# Tuning a nanobody against a Roseibium DUF4087 protein

The surface this nanobody covers on a DUF4087 domain-containing protein from Roseibium is a patchwork: strands bearing tryptophan and tyrosine, loops rich in aspartate and glutamate, and the C-terminal tail.

Target sequence: MDGNWKIFRAAGLSVFLTGALGSGWAAAAETRCGWIQNPTPGNWWFTDADETWTIRTQGTPWEPLGMDRIGDISAGDYRKSNGNYGYGCACAEADTSIYEGEPYITAIHSFTQIPLSRCDSDPALAQ

Starting nanobody: EVQLVESGGGLVQAGGSLRLSCAASGSISNLARMRWYRQAPGKQRELVASIGRRGSTYYVDSVKGRFTISRDNAENTLYLQMNSLKPEDTAVYYCWDRDRFPYLETYWGQGTQVTVSS

This is the structural model for those sequences.
């Protein structure tokens, strides 16, 4: 059955898309909480219970939709790990993908920086 | 920091099987998505497979259906079961990981040689 890998799902799912366009009920976006990390210039990751997601890396023109929602994490509850660079704790509503073996955040719909204690005390985020 | 040590390589006939292991030690609570890479003589190192903390897997097309990646989080060990081996699979196989937090440093094992005779 490897020959029908995408045809059945693509055909079956695409047919009724006309009915869904206006909804916008955001049922697909996942809320993830974890470490928001900027350890060096231009390099951003988000570590939740599931993965260490790449947000962007230096030297690539690509970044997720809504990257600007992250803001200046050093203005919130924040730990320095490399000069003024470091990490905070946050919850975000985001889209994700595993592309060529790499976990990415592809869009950020909302972002809320929260106290570091929320990540420090979460066993799924333990150091 | 994390140390990664591969084992299980060797010489095998085409069509045979090998199981590679990668034992992780040190600050192992930071292990994230673990990966196997390989490097054939004269070629660049390439991804073979990866597995997330909850078991989501990825395989490059050339090994899909023949290789199986798995991990034992209790033993902190990554595995690669390699079936239906071909001479083209001959390479040094490397285990790789990145710290989840805070510095996102990367770690390589020393590698284990796999040689598939025709």
């Amino acid at each position: 059955m490897d020959g029908n890998w995408k045809i059945f799902r693509a055909a079956g799912l695409s047919v009724f898309l006309t009915g869904a366009l206006g909804s916008g009920w955001a049922a697909a976006a996942e809320t993830r909480c974890g470490w928001i990390q900027n350890p060096t210039p231009g390099n951003w990751w988000f570590t939740d219970a599931d993965e260490t997601w790449t947000i962007r890396t230096q030297g690539t023109p690509w970044e997720p939709l809504g990257m600007d929602r992250i803001g200046d994490i050093s203005a919130g509850d924040y730990r320095k790990s490399n000069g003024n660079y470091g990490y905070g704790c946050a919850c975000a509503e985001a889209d994700t993908s595993i592309y060529e073996g790499e976990p990415y955040i592809t869009a950020i719909h909302s972002f809320t920086q929260i106290p570091l204690s929320r990540c420090d005390s979460d066993p799924a985020l333990a150091q | 920091e994390v140390q990664l040590v591969e084992s299980g390589g060797g010489l095998v006939q085409a069509g045979g099987s090998l199981r590679l292991s990668c034992a992780a030690s040190g600050s192992i609570s930071n292990l994230a998505r673990m990966r196997w890479y390989r490097q054939a003589p004269g070629k660049q190192r390439e991804l073979v497979a990866s597995i997330g903390r909850r078991g989501s897997t990825y395989y490059v097309d050339s090994v899909k259906g023949r290789f199986t990646i798995s991990r034992d989080n209790a033993e902190n060990t990554l595995y690669l079961q390699m079936n239906s081996l071909k001479p083209e699979d001959t390479a040094v196989y490397y285990c790789w990981d990145r710290d989840r937090f805070p510095y996102l440093e990367t770690y390589w094992g020393q590698g284990t040689q796999v040689t598939v005779s025709s």

Numbering is sequential along each chain and follows no antibody scheme. Mutated residues are the binder's, and the partners they touch are the target's. Every structure and binding outcome here is a computed prediction, with no affinity measurement behind it.

## 1. Tyr58→Arg

In the starting design, our first lead, Tyr58 of CDR2 lies against the target's Glu100–Gly101 loop. With arginine, the design ranks far worse, and no reliable pose emerges. A positive charge looks attractive beside glutamate, but this loop probably prefers a flat ring to rest on.

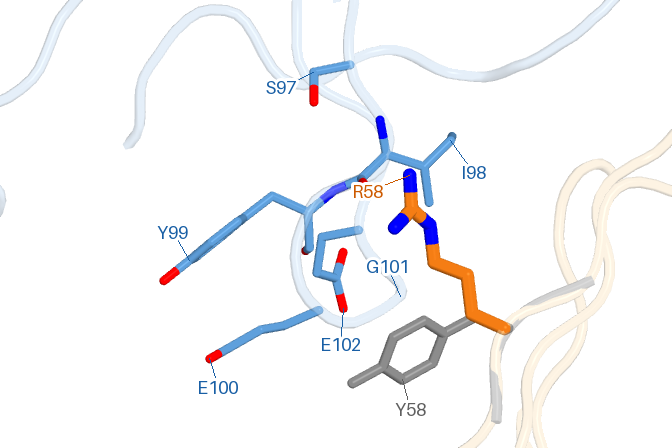
Tyr58→Arg overlaid on the earlier pose near target Glu100 and Gly101, with the old side chain gray, the new one orange and target residues blue. These views use one predicted model apiece and draw its polar contacts as dashes; the text counts only contacts that most of the models share.

## 2. Arg100→Val + Phe101→Leu

In CDR3, Arg100 rests on Thr47 and hydrogen-bonds to Gln37, Thr47 and Ala124, while Phe101 touches Trp35, Tyr87 and Gln127. The pair is predicted to boost binding and becomes the current lead.

Val100 keeps the Thr47 packing and the backbone bond to Gln37. Leu101 retains the ring's partners and adds Gln37, and both residues form backbone bonds to Gln127. Compact aliphatic side chains may fit these strands more snugly, though the credit cannot be divided.

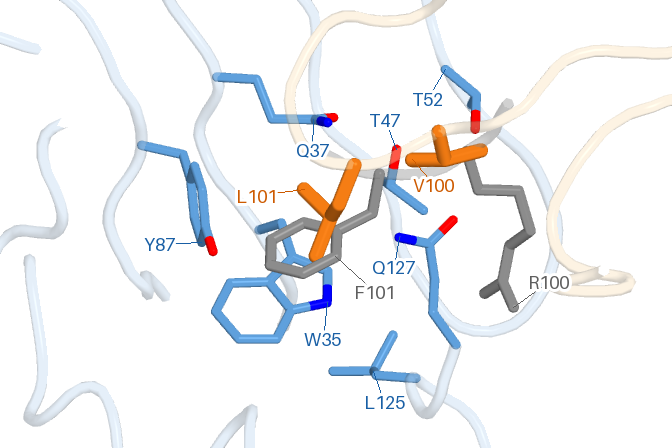
Arg100→Val + Phe101→Leu among target Trp35, Gln37, Thr47, Tyr87 and Gln127.

## 3. Ser56→Tyr + Val100→Ile

Ser56 in CDR2 hydrogen-bonds to Glu51, and Val100 sits on Thr47. The ranking hardly moves, so the lead stays. Tyr56 gives up the bond and only grazes Phe8, while Ile100 extends to Thr52. Either both mutations are tolerated or their effects cancel.

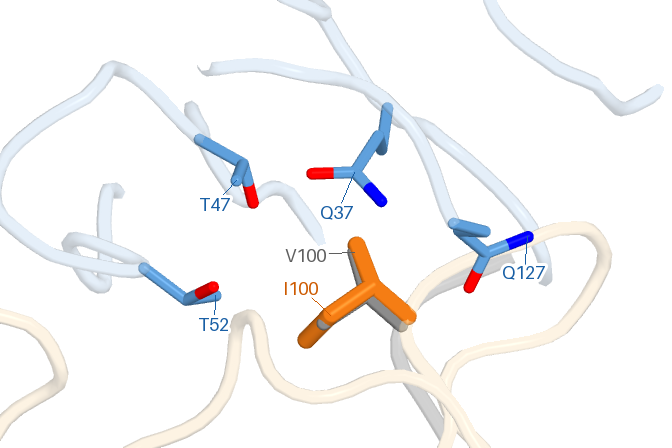
Val100→Ile beside target Gln37, Thr47, Thr52 and Gln127.

## 4. Ala32→Lys

Ala32 in CDR1 just brushes Thr52. Lysine here ranks better and is carried forward.

The pose shifts, with Lys32 lying along Thr47, Ala49, Asp50 and Glu51 and hydrogen-bonding to the backbones of Asp48 and Ala124. The binder's Ser50 also gains a bond to the backbone of target Gly101. A long, positive side chain plausibly suits this acidic loop, even without a salt bridge.

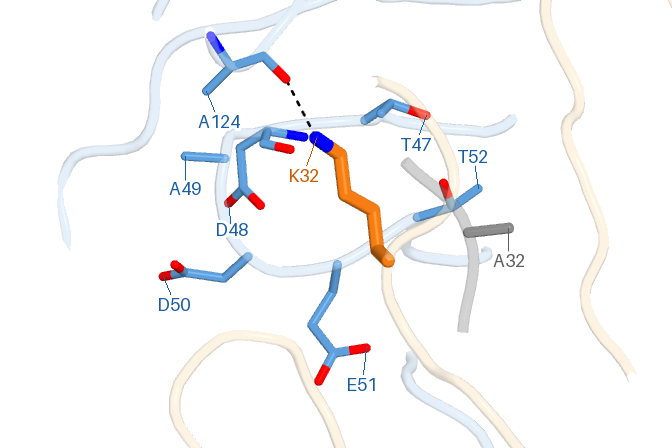
Ala32→Lys with target residues Thr47 through Thr52 and Ala124.

## 5. Tyr58→Phe + Tyr103→His

Tyr58 covers Glu100 and Gly101, while Tyr103 in CDR3 barely reaches Ser81. Predicted binding gets a boost, making this the current lead.

Phe58 holds the same partners, suggesting that the hydroxyl is dispensable. His103 settles against Ser81 and hydrogen-bonds to its backbone. Nearby, the binder's Arg98 trades a salt bridge with target Glu102 for packing on Trp45. The histidine bond is a tempting explanation, but neither mutation is tested alone.

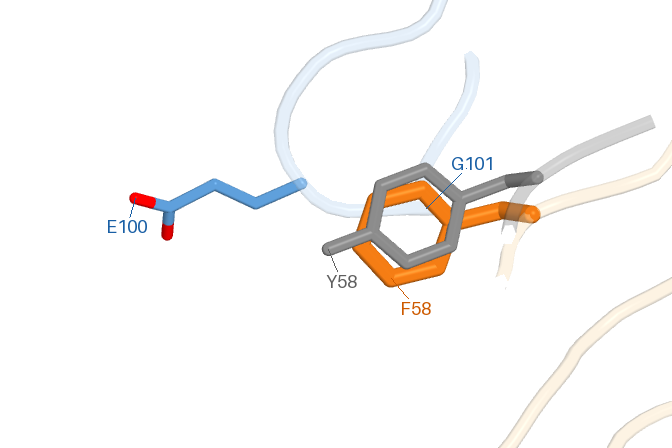
Tyr58→Phe beside target Glu100 and Gly101.

## 6. Leu104→Arg

Leu104 in CDR3 nestles among Gln37, Pro39 and Trp45. The mutation is predicted to diminish binding sharply. Arg104 keeps only Trp45, and the binder's Arg98 and Val100 lose their hold on Trp45 and Gln37, respectively. A long, charged side chain seems a poor match for this largely nonpolar patch.

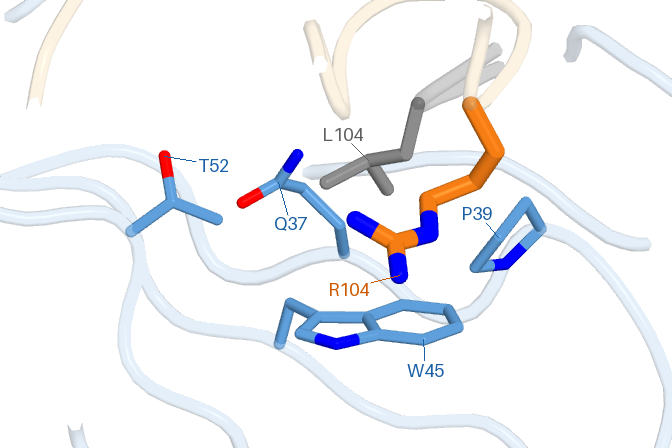
Leu104→Arg near target Gln37, Pro39 and Trp45.

## 7. Arg98→Thr

Arg98, also in CDR3, leans on Trp45. Putting threonine there ranks far below the current lead. Thr98 makes no lasting contact with the target, probably because it is too short. Arginine has the reach to lie against the indole or, as in an earlier lead, to pair with Glu102.

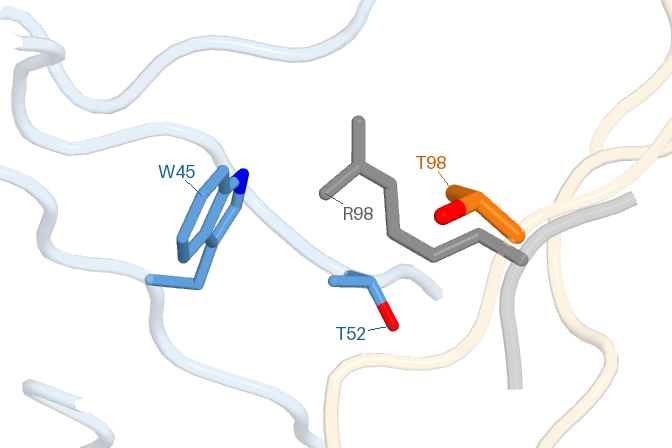
Arg98→Thr with target Trp45 and Thr52.

## 8. Asn30→Val + Arg54→Thr

Asn30 in CDR1 touches Ala124 and hydrogen-bonds to the backbones of Pro123 and Ala126, and Arg54 in CDR2 forms a salt bridge with Asp50. This design ranks worse. Val30 merely skims the tail, and Thr54 touches Asp50 without the charge pairing. Either loss of polar contact could be responsible.

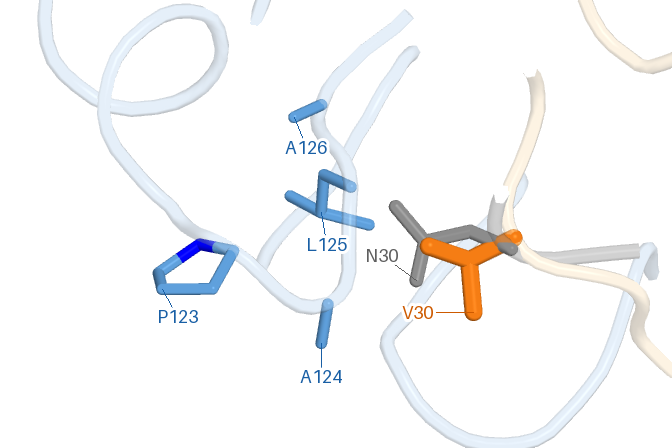
Asn30→Val beside target residues Pro123 through Ala126.

## 9. Phe58→Asp

Phe58 presents its ring to Glu100 and Gly101. Aspartate is predicted to diminish binding greatly. On paper it gains contacts, adding Ile98 and a bond to the Gly101 backbone, but it puts a negative charge beside Glu100. Since arginine also fares badly, the likeliest reading is that this position needs an uncharged ring.

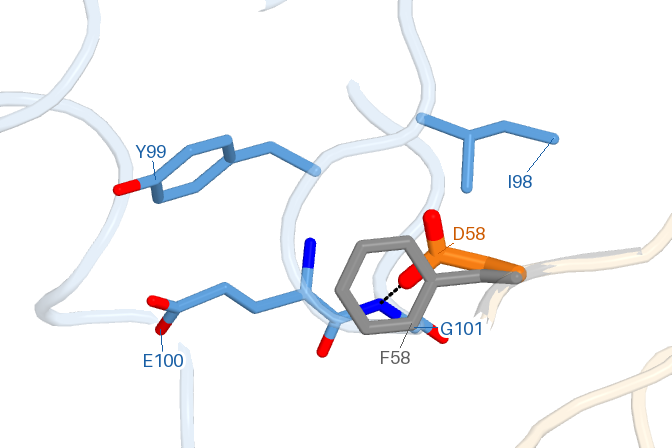
Phe58→Asp near target Ile98, Glu100 and Gly101, with the old binder overlaid on the new pose.

## 10. Ser50→Phe

The binder's Ser50, in CDR2, hydrogen-bonds to the Gly101 backbone. The ranking is much worse with phenylalanine. The bond disappears, Phe50 meets Glu51 instead, and the pose shifts, pulling the binder's Lys32 off target Thr47 and Asp48. The ring is probably too bulky for the space.

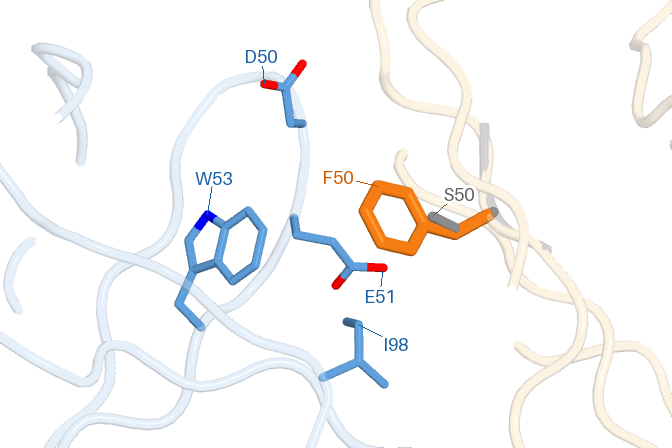
Ser50→Phe near target Asp50, Glu51, Trp53 and Ile98, with the old binder overlaid on the new pose.

## 11. Arg35→Tyr + Arg98→Lys

Arg35 in CDR1 makes a salt bridge with Glu102, and Arg98 lies on Trp45. Together the mutations rank far worse. Tyr35 still hydrogen-bonds to Glu102 but offers no charge, while Lys98 leaves Trp45 and scarcely touches Glu102. The flat, charged guanidinium group may matter at either site or both.

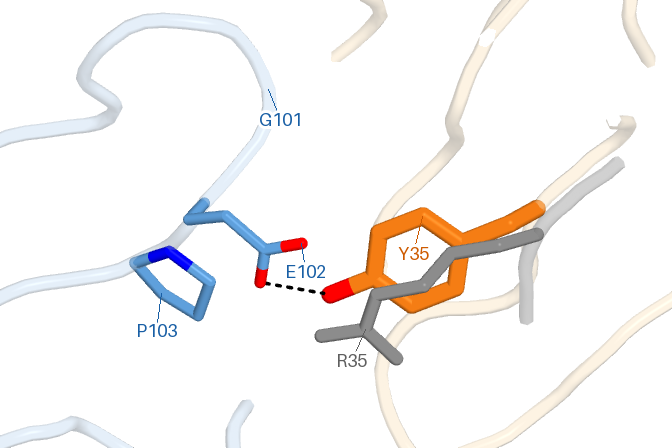
Arg35→Tyr with target Gly101, Glu102 and Pro103.

## 12. Ser50→Asp

This mutation again replaces the serine bonded to the Gly101 backbone. Modelled binding is greatly diminished, and the complex has no dependable pose. Aspartate is small, but its charge would sit near the target's Glu102. Taken with phenylalanine, this suggests a need for something both small and neutral.

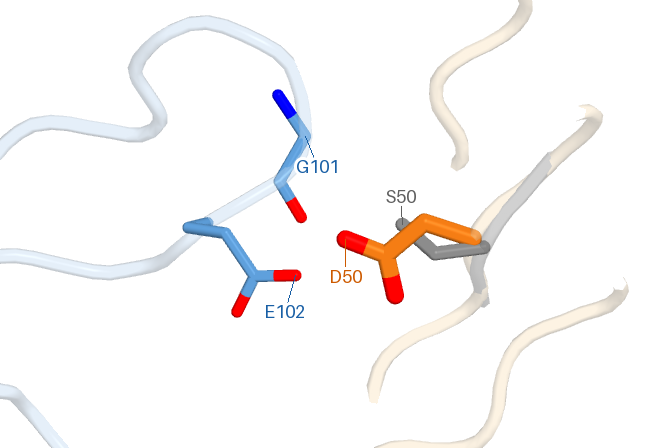
Ser50→Asp overlaid on the earlier pose beside target Gly101 and Glu102.

## 13. Phe58→Tyr + Leu104→Pro

Phe58 rests on Glu100 and Gly101, and Leu104 on Gln37, Pro39 and Trp45. Predicted binding is essentially unchanged, and the lead is retained.

Tyr58 packs as phenylalanine does. Pro104 lets go of Gln37 but keeps Pro39 and Trp45, which may be the partners that count. Some CDR1 bonds to the target backbone also vanish, so they are probably not all essential.

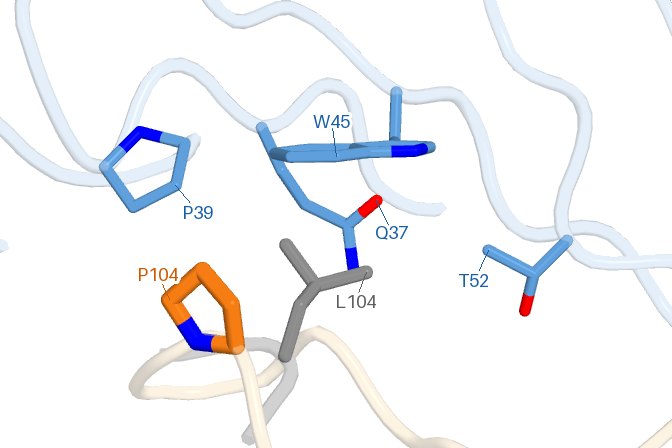
Leu104→Pro near target Gln37, Pro39 and Trp45.

## 14. Ser29→Asp + Leu104→Phe

Ser29 in CDR1 lightly touches Ala126 and Gln127, while Leu104 occupies the patch between Gln37, Pro39 and Trp45. The combination ranks worse. Asp29 only grazes Ala124, and Phe104 keeps Trp45 alone. Being hydrophobic may not suffice at position 104, although the added negative charge at 29 could also contribute.

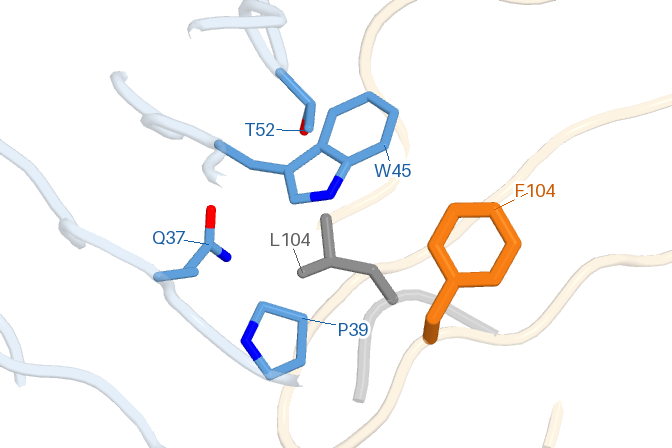
Leu104→Phe with target Gln37, Pro39 and Trp45.

## 15. Arg33→His + Val100→Gly

Arg33 in CDR1 forms a salt bridge with Glu51 and touches Pro103; Val100 sits on Thr47, its backbone bonded to Gln37. These mutations are predicted to diminish binding severely, and no trustworthy pose is found. Histidine lacks arginine's reach and steady charge, and glycine removes packing and may loosen CDR3. Their shares cannot be separated.

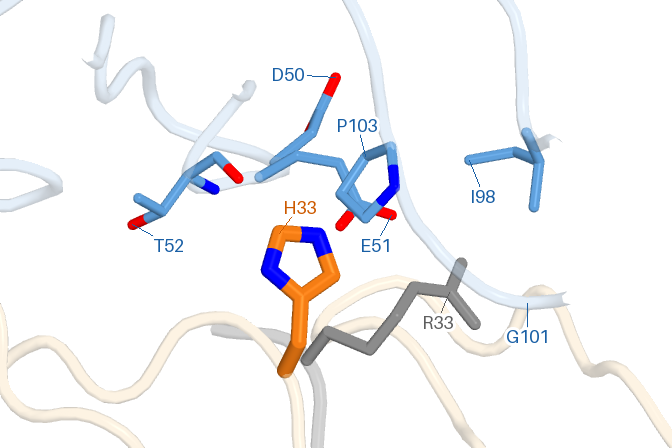
Arg33→His overlaid on the earlier pose near target Asp50, Glu51 and Pro103.

## 16. Ser27→Gly + Leu104→Arg

Ser27 in CDR1 has no persistent target contact, whereas Leu104 meets Gln37, Pro39 and Trp45. The design ranks worse than the current lead. Gly27 stays clear of the target, and Arg104 again holds only Trp45, consistent with a poor fit. The contacts do not explain why the drop is smaller than with Leu104→Arg alone.

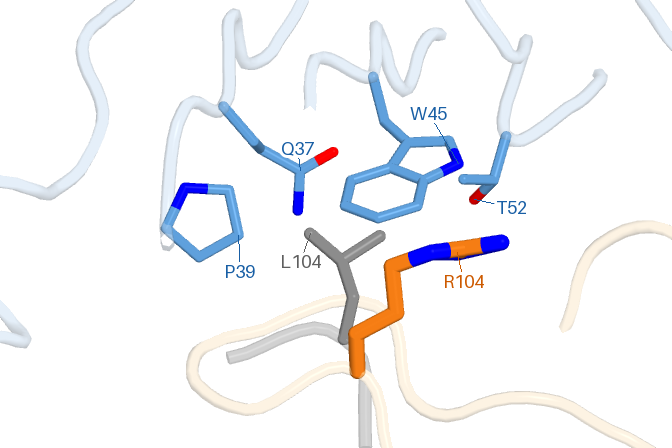
Leu104→Arg beside target Gln37, Pro39, Trp45 and Thr52.

## The resulting nanobody

The best overall is design 5, carrying Ala32→Lys + Tyr58→Phe + Arg100→Val + Phe101→Leu + Tyr103→His. It ranks far better than the start, and its interface is predicted with confidence.

Final sequence: EVQLVESGGGLVQAGGSLRLSCAASGSISNLKRMRWYRQAPGKQRELVASIGRRGSTFYVDSVKGRFTISRDNAENTLYLQMNSLKPEDTAVYYCWDRDVLPHLETYWGQGTQVTVSS

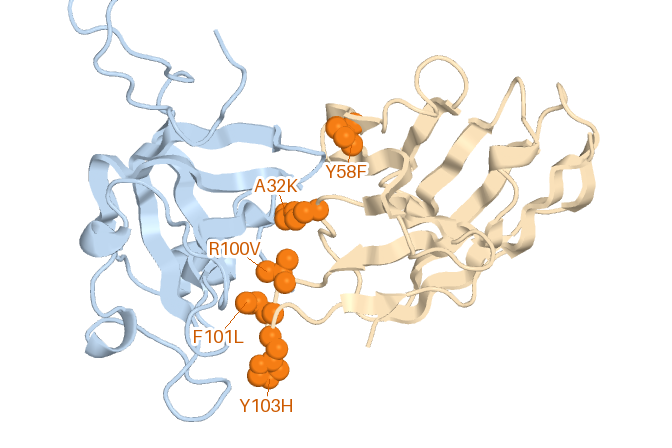
The whole final complex, with the target pale blue, the binder pale orange and the mutated side chains as orange spheres.

## What this target wants

Along the target's acidic residues, the predictions favor long, positive side chains. Binder Lys32 follows the Asp48–Glu51 loop and is the one gain traced to a single mutation. Arg33, Arg35 and Arg54 pair with target Glu51, Glu102 and Asp50, respectively, though each is only ever replaced alongside another residue. Around target Gly101 the preference differs: an aromatic ring at binder position 58 and a small, neutral hydrogen-bonding residue at 50.

On the strands, they favor a CDR3 with Arg98 against target Trp45, valine or isoleucine at 100 over Thr47, and Leu101 against Trp35 and Tyr87. Position 104 suits a compact nonpolar residue, leucine or perhaps proline, that touches both Pro39 and Trp45. At the edges, the binder's Asn30 and His103 bond to the target backbone at the tail and Ser81.

The predictions argue against either charge at 58, bulk or negative charge at 50, a short side chain at 98, and arginine or possibly a large ring at 104.